Designing a minibinder against an ArnR1-like winged helix-turn-helix domain

This site asked a binder to cover exposed greasy side chains while satisfying the charged and polar groups around them. The target, an ArnR1-like winged helix-turn-helix domain-containing protein from a Candidatus Bathyarchaeota archaeon, presented M39, F40 and W46 among T36, R37, K50 and H70. All structures and binding effects described here were computed, not measured.

Target sequence: MMKALLEFLSSGKRRSRLEIYMDVLRIIGSGVNKPTRIMFAANLSWRALKEIIADLERSGLIECKNVKDHTRIFITDKGRLVLRNLEAISAELVMLNAAPSMQFKQLANRRMLNEYGKY

Starting binder sequence: NELFDELFDLLEFQYDYEESEDGEDEAEFRAEMRAAGARIVRRARRADLSEEERREFRKLLSMFEEALEELAERQ

This is the structural model for those sequences.
Amino acid sequence: MMKALLEFLSSGKRRSRLEIYMDVLRIIGSGVNKPTRIMFAANLSWRALKEIIADLERSGLIECKNVKDHTRIFITDKGRLVLRNLEAISAELVMLNAAPSMQFKQLANRRMLNEYGKY
Amino acid sequence: NELFDELFDLLEFQYDYEESEDGEDEAEFRAEMRAAGARIVRRARRADLSEEERREFRKLLSMFEEALEELAERQ
């Protein structure tokens, strides 16, 4: 699981799809509810934003409401839980890259030792 | 910031227009949006914006200008 997630996170200069979902959820969860403001904060094109919002809504992570004839977007309880878990995983992976060439392998070795017993 | 809010409103108008099936008078709409944007830019040049605010304003302006170009290309 960790290796697959690390490959997903290291997929080049552009953000991976997962990183984009996290960014958008984080922005909405912080209280940004207007689609153009979410688009700007997430640095997305309008078409990309619409796709991301559709995915997140279909998965039950956000909901879209009509407020005074304008679409407003809110994070759900499920969305908050998913975001918290993703952020916890992401935080561990960022710590691995503090000394980029060495830490990734050393953490994998430490995890193995911790699961079979620390001295 | 009032300037950012106004530019966001223009961007929203453009996306509402783009999603409308009654997209007649596109050239007139684009001219009105460009004129409104120009007025906001002139006010921004006179405003006491921080370095970070100027960077963010230029980013938002770039998105606004790209949206206008995309509207023209869809015909």

The 75-residue binder met the site with helices 1 and 3. Each trial was compared with the parent sequence, meaning the best design up to that point.

Trial 1. The L60F, M63I variant was scored as strongly detrimental to predicted binding. Both original helix 3 residues lay against the target's F40, and the variant could not be placed reliably. A bulkier ring and a branched side chain may have fitted poorly there, but their effects were not separated.

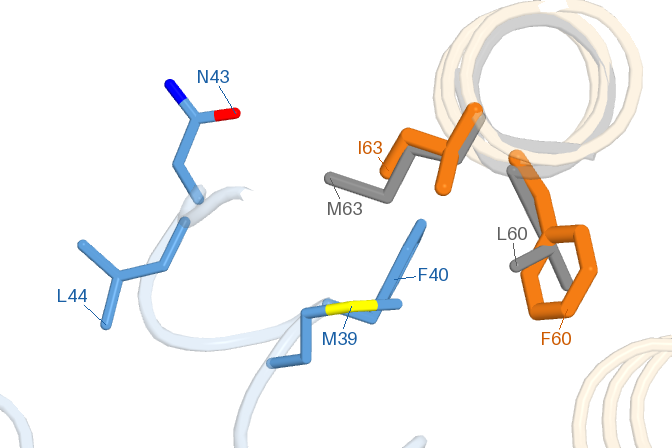
L60F and M63I laid onto the parent pose near target M39, F40, N43 and L44, with old side chains gray, new ones orange and target residues blue. In every panel, a dashed line is a polar contact in that particular model; the text follows the consensus of the predictions, so the two can differ.

Trial 2. E12S was modeled next, and it appeared to impair binding severely. The helix 1 glutamate had hydrogen-bonded to the target's H70; with serine, no dependable pose emerged. The position presumably needed more reach or a negative charge.

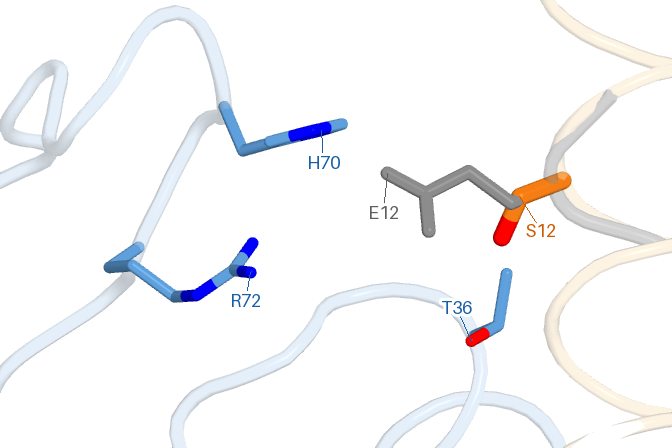
E12S laid onto the parent pose near target T36, H70 and R72.

Trial 3. For K59S, predicted binding deteriorated. This helix 3 lysine had rested against the target's F40 and hydrogen-bonded to its backbone. Serine was probably too short for either job, though the variant's placement was uncertain.

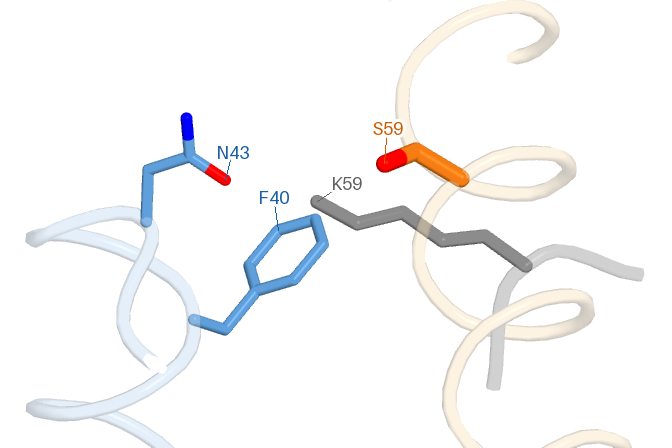
K59S beside target F40 and N43.

Trial 4. Y15I, E19W, L60I and M63V: a much worse predicted binder. Y15 had touched the target's T36, M39 and W46, E19 had paired with its K50, and the other two had met its F40. With an aromatic ring and a salt bridge removed together and no trustworthy pose, no single cause could be assigned.

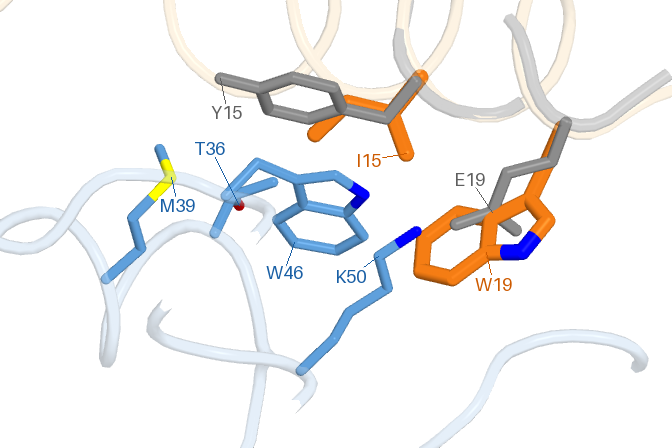
Y15I and E19W laid onto the parent pose near target T36, M39, W46 and K50.

Trial 5. L11F was scored as essentially inconsequential for predicted binding and was not kept. On helix 1, leucine had touched only the target's M39, whereas phenylalanine also reached T36 and W46. The pose shifted, moving binder Y15 from target T36 and M39 to P35, L49 and T71, so the gains and losses may have canceled.

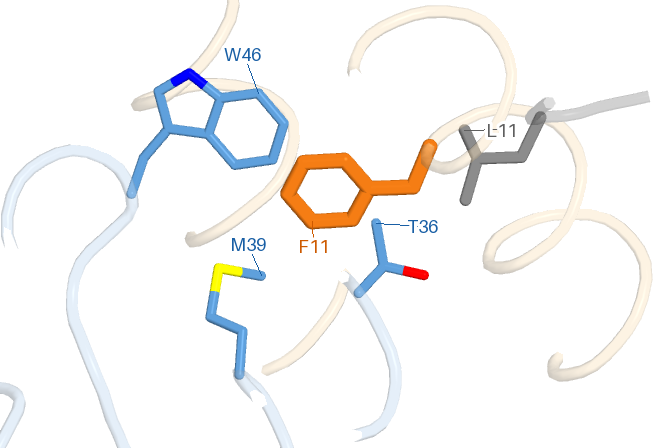
L11F beside target T36, M39 and W46.

Trial 6. Modeled together, F8Y and E12S appeared to weaken binding greatly. F8, on helix 1, had nestled against the target's T36, R37 and F40, and the variant found no convincing pose. E12S had been very damaging alone, so this said little about the added hydroxyl.

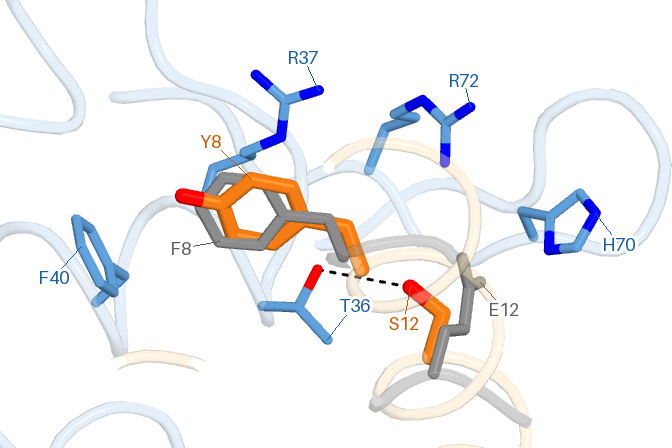
F8Y and E12S laid onto the parent pose near target T36, R37, F40, H70 and R72.

Trial 7. With D5E and E19D on helix 1, predicted binding declined. E5 preserved the salt bridge to the target's R37, but the shorter D19 lost the one to K50. That loss was a plausible cause, although neither substitution was tried alone.

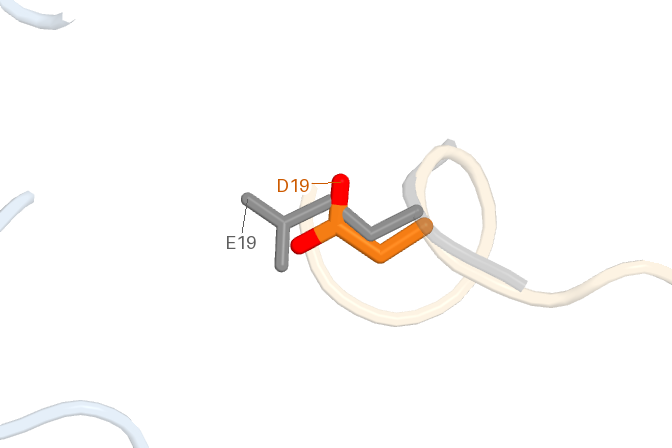
E19D, with the old binder laid onto the new pose and no target residue close enough to draw.

Trial 8. E56F with K59S: a far poorer binder in the model. Both original residues had leaned on the target's F40, and the variant's position was unresolved. A new aromatic on helix 3 evidently did not compensate for losing the lysine.

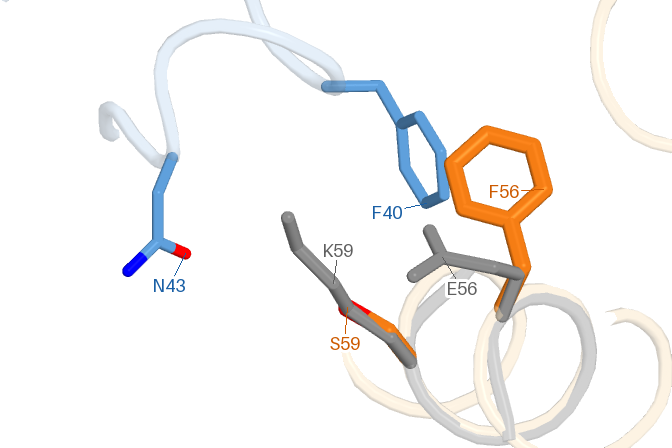
E56F and K59S laid onto the parent pose near target F40 and N43.

Trial 9. The D5A, Y15N, E18D, E56Y variant was scored as highly detrimental to predicted binding. It removed the charge facing the target's R37 and the ring against T36, M39 and W46, and altered a neighbor of F40; binder E18 had made no lasting contact. Without a reliable pose, the damage could not be apportioned.

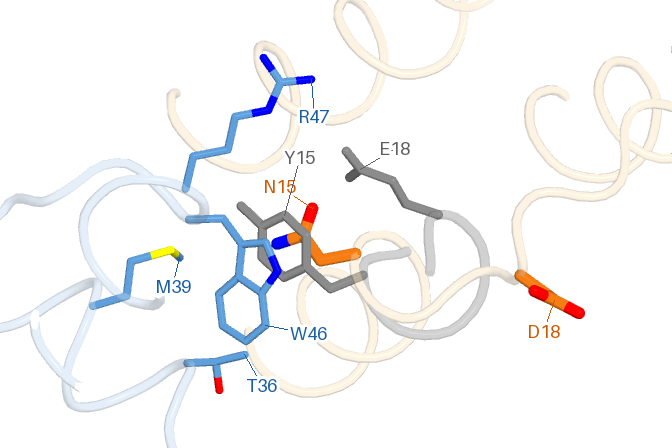
Y15N and E18D laid onto the parent pose near target T36, M39, W46 and R47.

Trial 10. In the model, K59N appeared to impair binding sharply, and the complex became uncertain. Like serine, asparagine lacks the charge and long aliphatic stem that probably let lysine lie along the target's F40 while reaching its backbone.

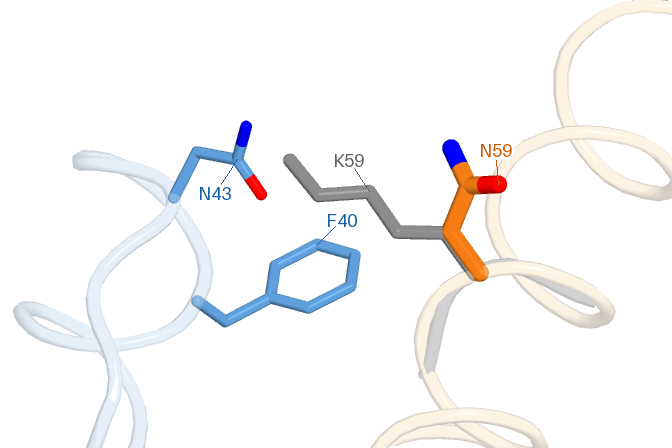
K59N laid onto the parent pose near target F40 and N43.

Trial 11. For E12Q with E19D, predicted binding fell steeply. The original glutamates had engaged the target's H70 and K50, and no credible pose remained. Glutamine retains glutamate's length without its charge, hinting that charge mattered at binder position 12, but E19D confounded the comparison.

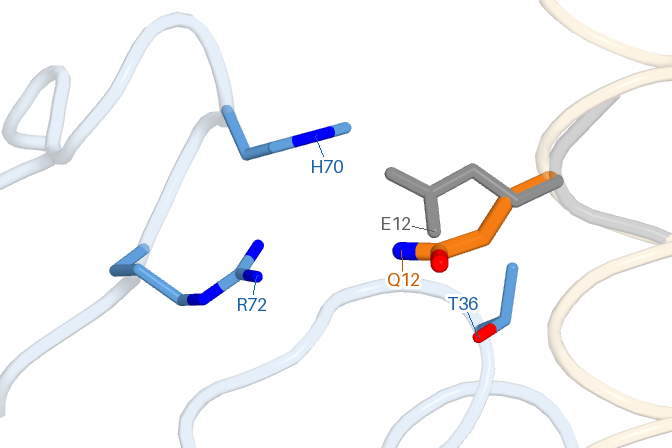
E12Q laid onto the parent pose near target T36, H70 and R72.

Trial 12. E12D: a far better predicted binder, which became the parent sequence. Aspartate traded the hydrogen bond to the target's H70 for a hydrogen bond and close contact with T36. The pose shifted: binder L11 and Q14 reached target W46, and Y15 left T36 and M39 for P35. Given the serine result, I inferred that a short side chain helped when it retained a carboxylate, here suited to T36 near the start of a target helix.

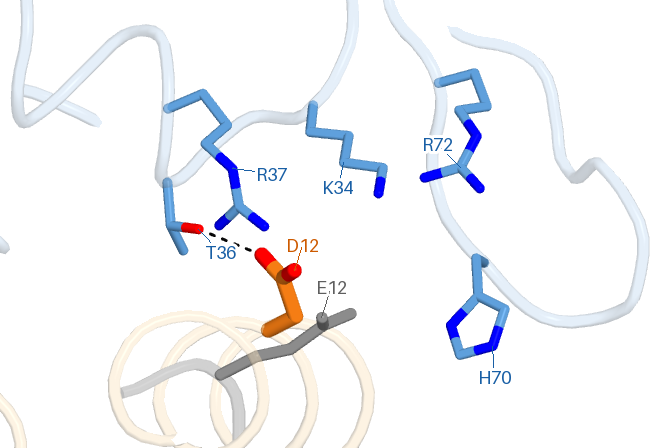
E12D among target K34, T36, R37, H70 and R72.

Trial 13. The F8L, D12E, F13D, K59Q variant was scored as very detrimental to predicted binding. L8 retained the ring's partners, and binder position 13 stayed clear of the target. E12 gave up the hydrogen bond to target T36 for interactions with H70 and R72, while Q59 left F40 and hydrogen-bonded to N43. The pose shifted, and binder L11 and Q14 lost target W46. Undoing E12D probably contributed, despite a new salt bridge from binder D9 to target R37.

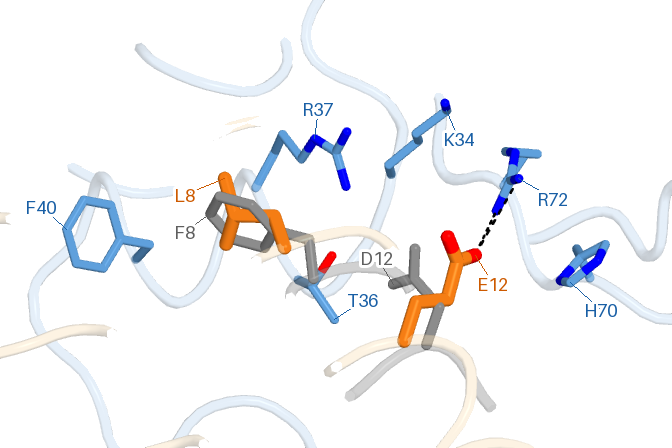
F8L and D12E among target K34, T36, R37, F40, H70 and R72.

Trial 14. D16E, L60A, A67G and E70I, modeled together, appeared to leave binding about the same and were not kept. E16 still engaged the target's H70 and T71, and A60 still met F40. G67 only grazed target W46, and I70 stayed against W46 but lost the salt bridge to R47. Gains elsewhere, including binder F4 against target F40 and E19 pairing with K50, may have offset the losses.

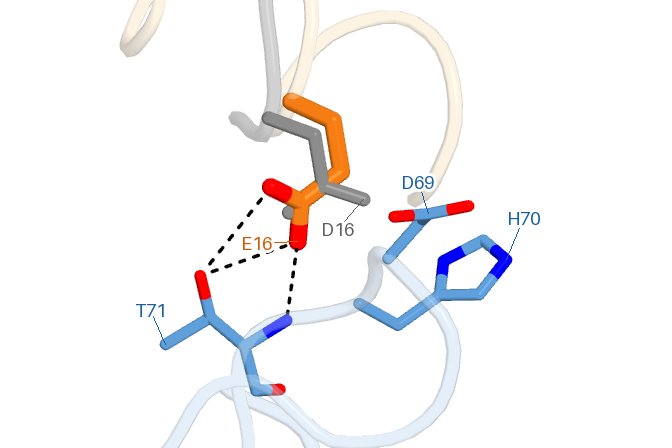
D16E beside target D69, H70 and T71.

Trial 15. For E56L with L60V, predicted binding deteriorated greatly. V60 still met the target's F40, but L56 hardly reached it, and binder K59 and E66 lost their hydrogen bonds to the backbone of target F40 and W46, respectively. Helix 3 may have been seated less well, even with a greasier residue at 56.

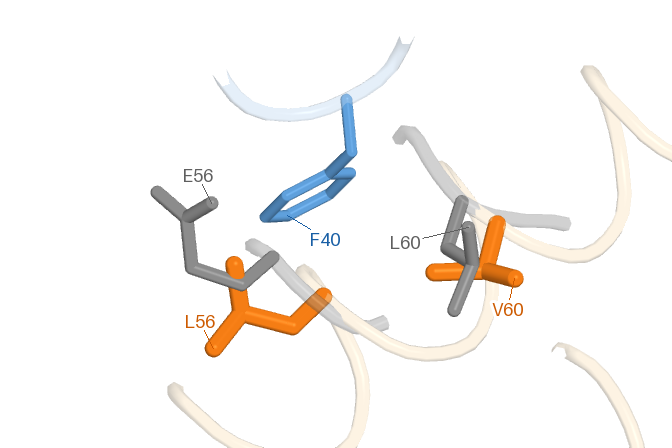
E56L and L60V beside target F40.

Trial 16. L11F with E26D: a better predicted binder, and both were carried forward. F11 touched the target's T36, M39 and W46, as leucine by then did, while position 26 on helix 2 remained outside the interface. Binder F8 gained a backbone hydrogen bond to target T36, and D9 paired with R37. K59 exchanged its hydrogen bond to the target's F40 backbone for one to N43, and E66 lost its hold on target S45 and the W46 backbone. The ring may have suited the pose that came with D12, but a contribution from E26D could not be excluded.

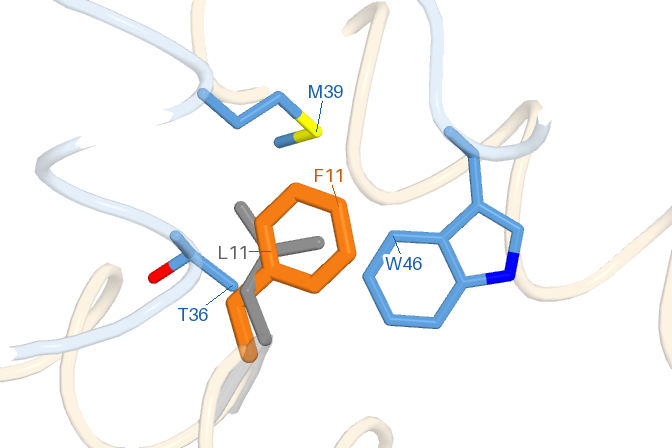
L11F against target T36, M39 and W46.

Trial 17. The L7F, Q14I, E19Q, R34Q variant was scored as beneficial to predicted binding and was kept. I14 replaced glutamine against the target's W46, plausibly offering the indole a more hydrophobic partner. Q19 merely brushed target T71, and binder positions 7 and 34 made no persistent contact. Binder E70 gained a hydrogen bond to target W46 and a salt bridge to K50. No substitution could be credited individually.

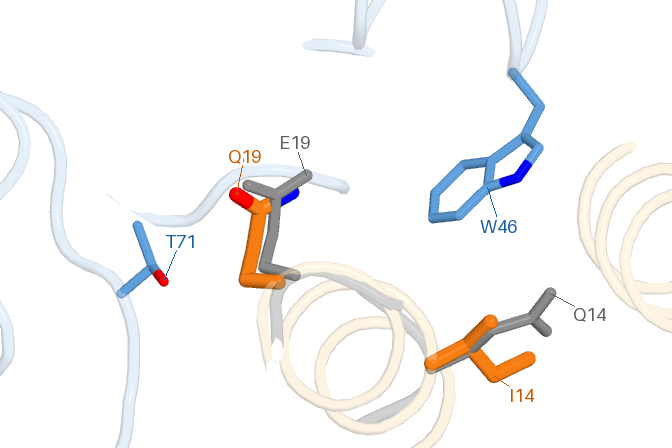
Q14I and E19Q near target W46 and T71.

The trial 17 variant was the best overall, predicted to bind far better than the start through a confidently modeled interface. It carried L7F, L11F, E12D, Q14I, E19Q, E26D and R34Q.

Final binder sequence: NELFDEFFDLFDFIYDYEQSEDGEDDAEFRAEMQAAGARIVRRARRADLSEEERREFRKLLSMFEEALEELAERQ

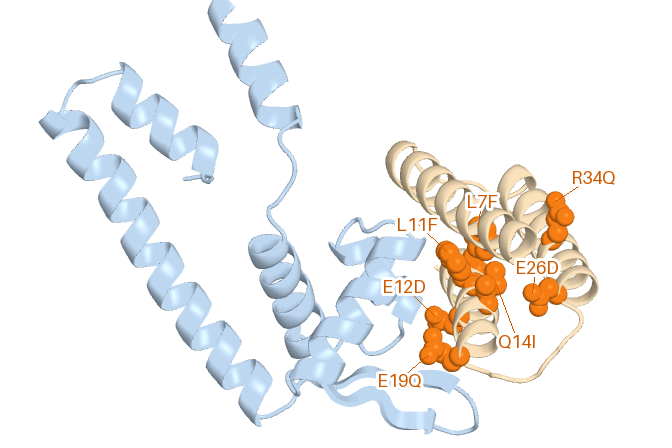
The final complex, with the target pale blue, the binder pale orange and side chains that differ from the start as orange spheres.

The predictions favored a hydrophobic core edged with acids. The clearest preferences, supported by single substitutions, were aspartate at binder position 12, facing the target's T36, and lysine at 59, lying along its F40. In the final model, binder F8, F11, I14 and Y15 supplied aromatic and aliphatic cover for target T36, M39, F40 and W46, with E56, L60 and M63 also against F40. At the edge, binder D5, D9 and D12 paired with target R37, D16 hydrogen-bonded to H70 and T71, and E18, E70 and E73 served R47 and K50 between them.

The predictions argued against serine or glutamate at binder position 12 and short polar residues at 59. Replacing Y15 or E56, or putting branched or bulky residues at 60 and 63, also fared badly, though only in combinations, so those warnings were less certain.